Biochemist: The target is a DUF4164 family protein from Phenylobacterium.

Target sequence: MREPMVESPLEQAVKRLDRAVSALEQRLAGEAPQGRSKGGDLFDQESAKLASELEKSRLREKELEAAGAEASAALGRAIAEIKAALANEDSDEVEETEEA

Starting minibinder: SNEEIEEAIEAFEIRLQELKSLERFLEAIIEAMKRRAEEGEGSSEGLEEAIRAFERFLEPTRTHIGQTEELIRLLKEILSQ

Predicted starting complex, target first:
């Protein structure tokens, strides 16, 4: 069985976000937006803060994926339990009580 | 460049709207499951487990919404300088 071929809008948005974050991080590491003279202590702090916030964003995306997978699995188990209970009850009660 | 920052803002804004839609969906499905659990007097342990799992999904969703809003604000402040 192959994985679904259709990417959901959620997966597409996550990929766009990942590209945007990566491009921004690469830009921050390779080209300081403003000169690199050492008189820029405050600039270095702002760049470090942005990089830290971008890293937190990536971690939270992973956390969200894990929580979604866990919730989906729990829902699947609940649905399976309900279906099993209904099938057991239906087997016991013959729907066609008419004896035609 | 400012163009890369603007593109990042747009990507985060799109994601933010999707996260807010997810939050509303999670709230609705949790409420629906809780209502069903009350009607059945907790007759399904699986339903209670699903409610807890979805509540654990909702919490990071709300956190991520707040962090994403802060990130957008930070990026916009950088652009305005």
């Amino acid at each position: 069985m192959r994985e679904p071929m259709v990417e959901s809008p959620l997966e597409q948005a996550v990929k766009r976000l990942d590209r945007a974050v990566s491009a921004l991080e690469q830009r921050l590491a390779g080209e300081a937006p403003q000169g690199r003279s050492k008189g820029g202590d405050l600039f270095d702090q702002e760049s470090a803060k942005l990089a830290s916030e971008l890293e937190k964003s990536r971690l939270r995306e992973k956390e969200l994926e894990a929580a979604g997978a866990e919730a989906s699995a729990a829902l699947g188990r609940a649905i399976a339990e309900i279906k099993a209970a209904l099938a057991n009850e239906d087997s016991d009660e013959v729907e066609e009580t008419e004896e035609a | 460049s400012n163009e890369e920052i603007e593109e990042a803002i747009e990507a985060f804004e799109i994601r933010l709207q999707e996260l807010k839609s997810l939050e509303r969906f999670l709230e609705a499905i949790i409420e629906a499951m809780k209502r069903r659990a009350e009607e059945g007097e907790g007759s399904s342990e699986g339903l209670e487990e699903a409610i807890r799992a979805f509540e654990r999904f909702l919490e990071p969703t709300r956190t991520h919404i707040g962090q994403t809003e802060e990130l957008i604000r930070l990026l916009k402040e950088i652009l305005s300088q």

Structural biologist: Every structure and effect here is predicted, and none rests on binding measurements.

Biochemist: True or false: Thr63Asp, in the binder's second helix, is predicted to favor binding.

Structural biologist: True. Threonine only rests against target Arg60, whereas aspartate forms a salt bridge with it, which probably explains the gain. Binder Gln67 and Leu74 also pick up contacts. This variant becomes the reference.

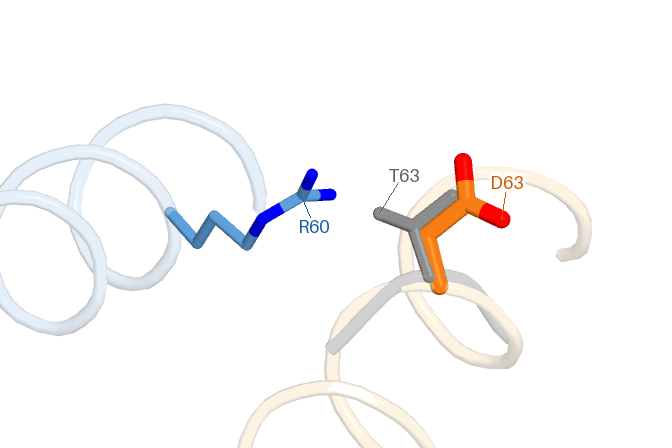
Thr63Asp beside target Arg60, with the old side chain gray, the new one orange and target residues blue. These views use one predicted model apiece and draw its polar contacts as dashes; the text follows the consensus of the predictions, so the two can differ.

Biochemist: Verdict on the next position along, His64Leu?

Structural biologist: Severely detrimental, with no reliable complex predicted. Histidine lies against target Ser57, Arg60 and Glu61 and hydrogen-bonds to Glu61. Leucine cannot make that bond and presumably suits this polar patch poorly.

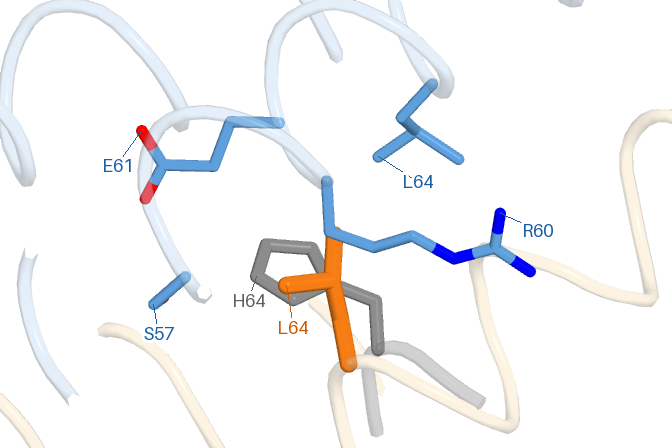
His64Leu with target Ser57, Arg60, Glu61 and Leu64.

Biochemist: Quick check on Phe54Asn: gain, loss or wash?

Structural biologist: A large predicted loss, and the binder's placement becomes uncertain. Phenylalanine covers target Ala71 and Leu75, a nonpolar surface that a small amide probably cannot bury as well.

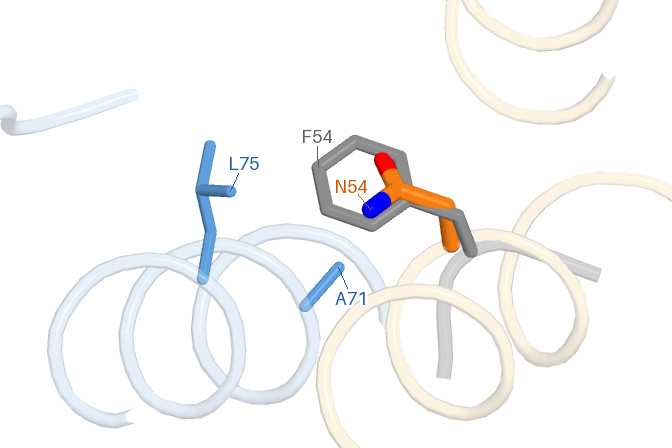
Phe54Asn, overlaid on the reference's pose, with target Ala71 and Leu75.

Biochemist: Is Pro60Ala bad news for binding?

Structural biologist: No, it's predicted to be good news, and we carry it forward. Contacts don't explain it: proline sits against target Leu64, while alanine only grazes Leu64 and Ala67. Removing a proline from within the second helix may relieve backbone strain.

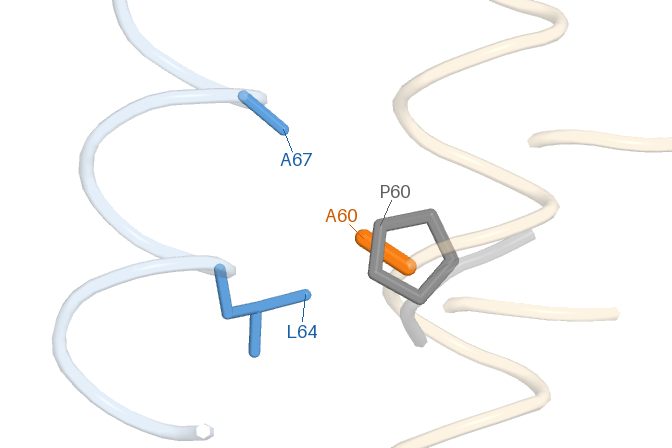
Pro60Ala with target Leu64 and Ala67.

Biochemist: True or false: Phe57Gly should improve on this new reference.

Structural biologist: False; the prediction is far worse, with no convincing docking. The ring spans target Leu64, Ala67, Gly68 and Ala71, whose mostly tiny side chains leave room for something large. Glycine offers nothing to fill it and may also loosen the helix.

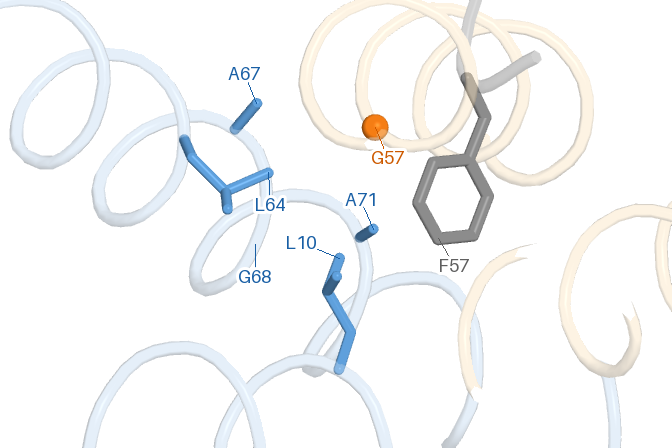
Phe57Gly with target Leu64, Ala67, Gly68 and Ala71.

Biochemist: Your verdict on Ile14Leu, Ala50Leu and Phe57Val together?

Structural biologist: Detrimental, as modelled. Position 14, in the first helix, stays peripheral. Leu50 on the binder reaches target Leu75, which binder Phe54 no longer touches. Valine keeps only target Ala67 of the ring's former partners. That shrinkage is a plausible cause, but the changes aren't separated.

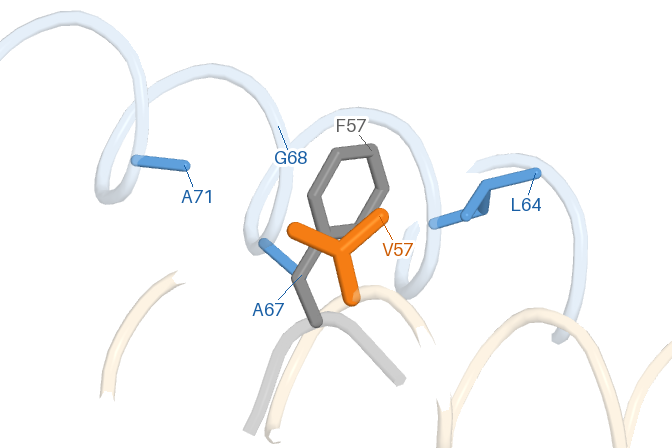
Phe57Val with target Leu64, Ala67, Gly68 and Ala71.

Biochemist: Leu75Ile, late in the binder's second helix: gain, loss or wash?

Structural biologist: A predicted wash. The side chain trades target Leu50 for target Leu24, one hydrophobic partner for another. Elsewhere, new packing appears while binder Glu49 and Asp63 lose their salt bridges. We keep leucine.

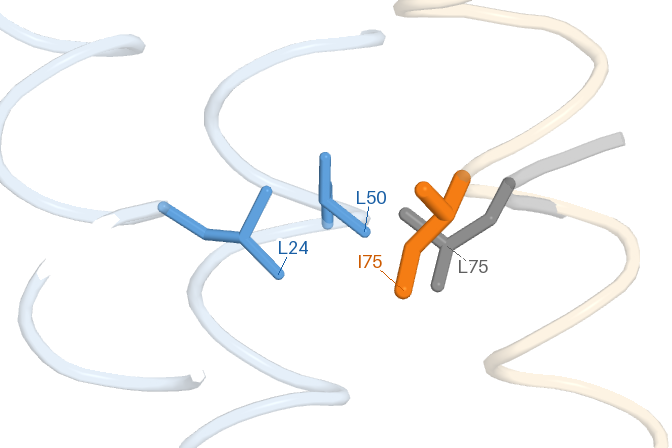
Leu75Ile with target Leu24 and Leu50.

Biochemist: Would Phe12Leu, in the first helix, hurt?

Structural biologist: Yes, binding is expected to weaken. Phenylalanine reaches target Leu17, Val21 and Leu54, but leucine reaches only Leu17, and binder Glu4 and Arg15 lose contacts too. Being hydrophobic seems insufficient here without the ring's size.

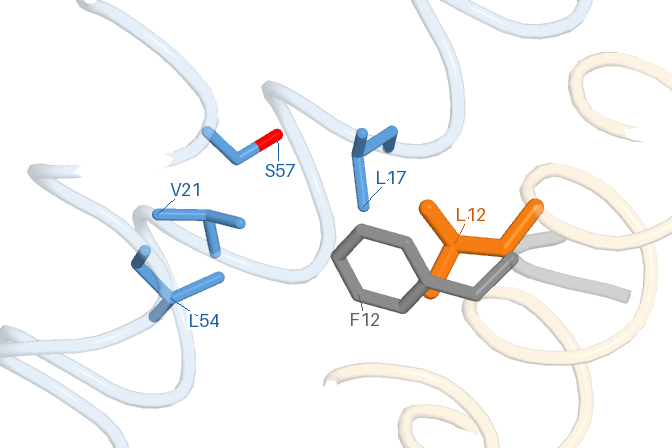
Phe12Leu with target Leu17, Val21, Leu54 and Ser57.

Biochemist: True or false: Phe57Tyr favors binding.

Structural biologist: False; predicted binding is about unchanged. Tyrosine covers the same target stretch from Leu64 to Ala71, so the ring appears to do the work and the hydroxyl is simply tolerated. The reference stands.

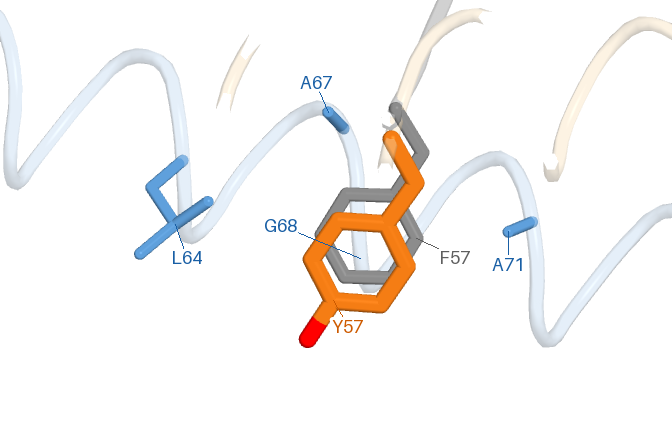
Phe57Tyr with target Leu64, Ala67, Gly68 and Ala71.

Biochemist: And the verdict on Glu49His?

Structural biologist: Neutral in the prediction, so it isn't kept. A salt bridge to target Arg77 gives way to packing against target Ala74. Either the bridge contributes little or the new contact offsets it.

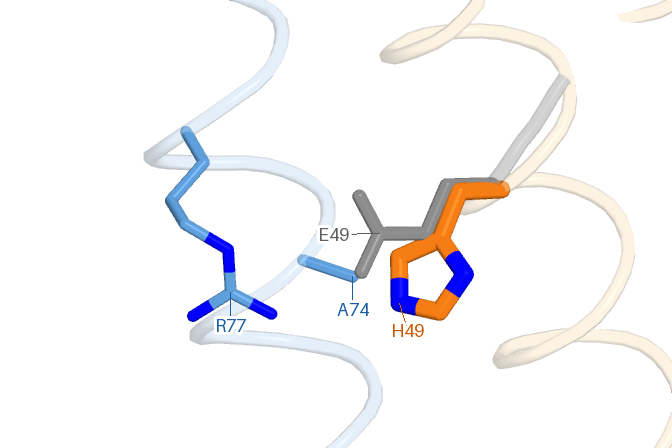
Glu49His with target Ala74 and Arg77.

Biochemist: Combine Glu10Ser, Phe54Asn and Phe57Tyr. Gain, loss or wash?

Structural biologist: A computed loss. Serine gives up the salt bridge to target Arg16, asparagine touches target Leu75 but not Ala71, and tyrosine preserves the ring's contacts. Other first-helix contacts fall away too. The earlier single changes cast suspicion on asparagine, though serine may contribute, and it's unclear why the complex holds together this time.

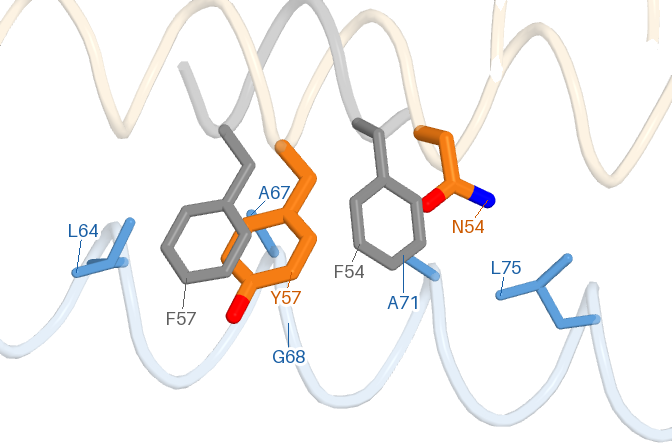
Phe57Tyr and Phe54Asn with target Leu64, Ala67, Gly68, Ala71 and Leu75.

Biochemist: Is Phe54Tyr bad news?

Structural biologist: Neither good nor bad, by the prediction. Tyrosine still covers target Ala71 and Leu75, which suggests either aromatic ring serves. Phenylalanine stays.

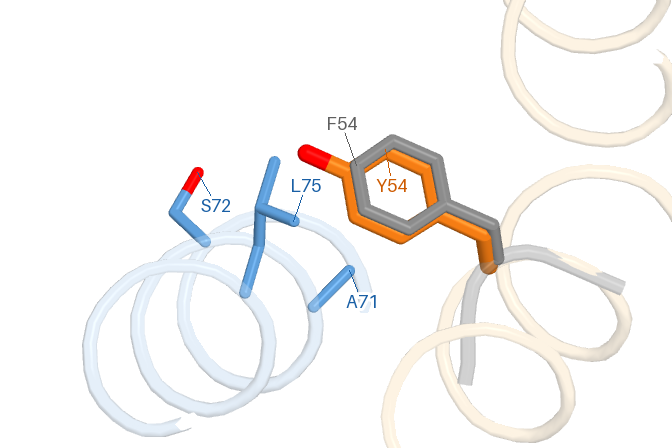
Phe54Tyr with target Ala71, Ser72 and Leu75.

Biochemist: True or false: Glu4Tyr, near the binder's amino terminus, helps.

Structural biologist: False; modelled binding hardly moves, and we leave it out. Glutamate pairs with the charge of target Arg27, while tyrosine lies against Arg27 and target Leu24. Packing apparently can substitute for the salt bridge here.

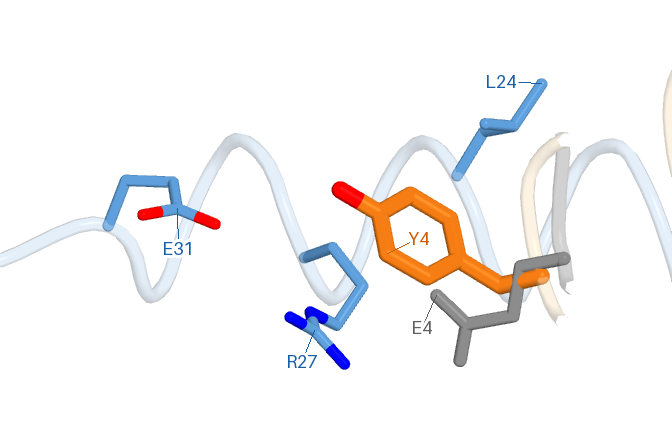
Glu4Tyr with target Leu24, Arg27 and Glu31.

Biochemist: What's the verdict on Phe54Leu, Phe57Gln and His64Asn?

Structural biologist: Strongly detrimental; the prediction finds no dependable binding arrangement. Both rings facing the target's Leu64 to Leu75 stretch go, along with the histidine that bonds to target Glu61. All three positions have already looked sensitive, so I can't apportion blame.

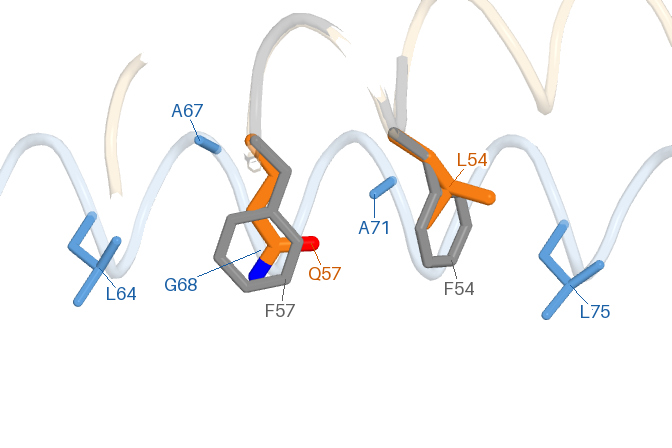
Phe57Gln and Phe54Leu, overlaid on the reference's pose, with target Leu64, Ala67, Gly68, Ala71 and Leu75.

Biochemist: Ala50Asp: gain, loss or wash?

Structural biologist: A predicted loss. Both residues touch target Ala74, but aspartate puts a charge against a methyl group, probably shedding water without gaining a partner. Neighboring binder Glu49 also loses its bridge to target Arg77.

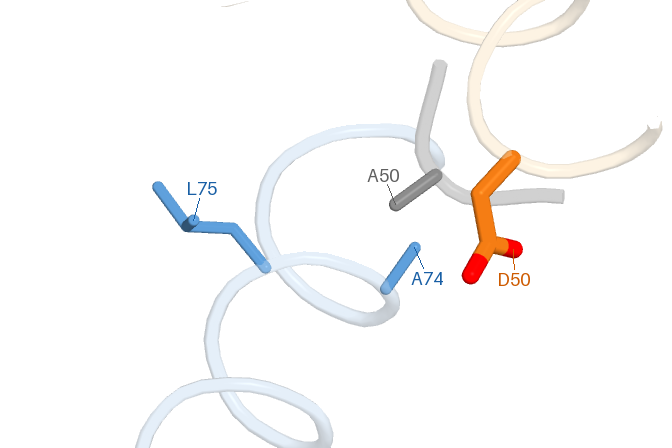
Ala50Asp with target Ala74 and Leu75.

Biochemist: Does Ile14Asp spell trouble?

Structural biologist: No predicted harm, and no benefit. Isoleucine merely brushes target Arg16, and aspartate makes no lasting contact, so this position seems largely outside the interface. The reference is unchanged.

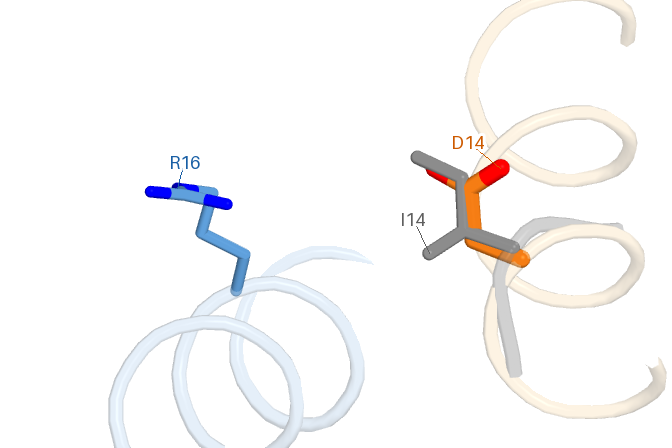
Ile14Asp with target Arg16.

Biochemist: True or false: Glu18Gln, Phe57Tyr and Leu71Asn together favor binding.

Structural biologist: True, as predicted, and this becomes the reference. Glutamate only skims target Leu10 and Ala13, whereas glutamine packs against Leu10 and hydrogen-bonds to the backbone of target Pro9. Its amide can donate a bond that a carboxylate cannot. Tyrosine keeps the ring's contacts, and asparagine retains target Glu53 but loses Leu54. Binder Glu7 also gains a bridge to target Arg16. Tyrosine alone is neutral, which points toward the other changes without isolating either.

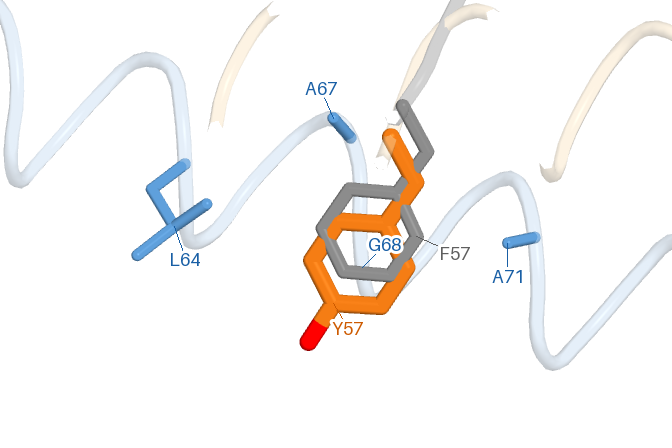
Phe57Tyr with target Leu64, Ala67, Gly68 and Ala71.

Biochemist: Verdict on Gln18Val?

Structural biologist: Detrimental in the prediction. Valine still touches target Leu10 but cannot make the bond to Pro9, and binder Arg15 and Asn71 lose contacts as well. That supports a role for the hydrogen bond, and glutamine stays.

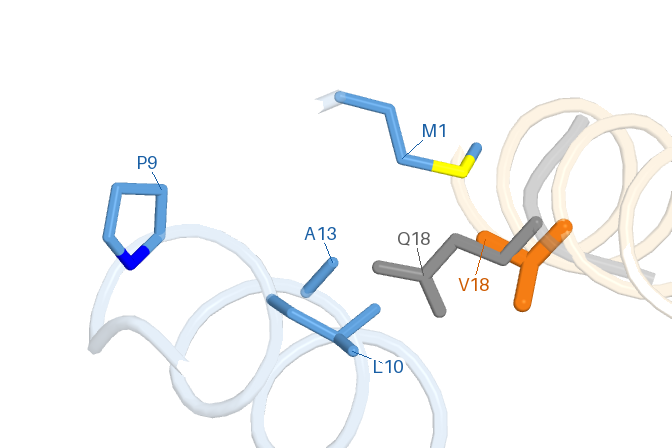
Gln18Val with target Met1, Pro9, Leu10 and Ala13.

Biochemist: Which design comes out best overall?

Structural biologist: The one carrying Glu18Gln, Phe57Tyr, Pro60Ala, Thr63Asp and Leu71Asn. It is predicted to bind far better than the start, with a confidently modelled interface.

Final sequence: SNEEIEEAIEAFEIRLQQLKSLERFLEAIIEAMKRRAEEGEGSSEGLEEAIRAFERYLEATRDHIGQTEENIRLLKEILSQ

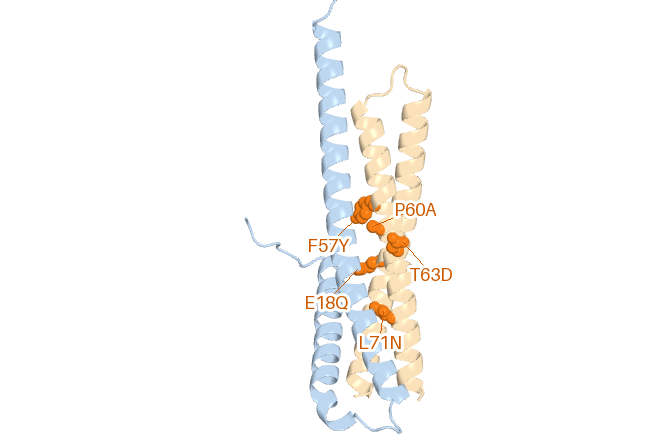
The final complex, with the target pale blue, the binder pale orange and side chains that differ from the start as orange spheres.

Biochemist: So what does this target want from a binder?

Structural biologist: The predictions favor aromatic rings on its nonpolar surfaces: phenylalanine at binder position 12 against target Leu17, Val21 and Leu54, and phenylalanine or tyrosine at binder positions 54 and 57 along the target's Leu64 to Leu75 stretch. They also favor matched polar partners, with binder His64 at target Glu61, binder Asp63 at target Arg60 and binder Gln18 at the backbone of target Pro9. Alanine suits binder positions 50 and 60, while 4, 14, 49 and 75 tolerate the substitutions tried.

They argue against shrinking those rings, replacing the hydrogen-bonding side chains at 18 and 64 with aliphatic ones, placing aspartate against target Ala74, or leaving proline within the second helix.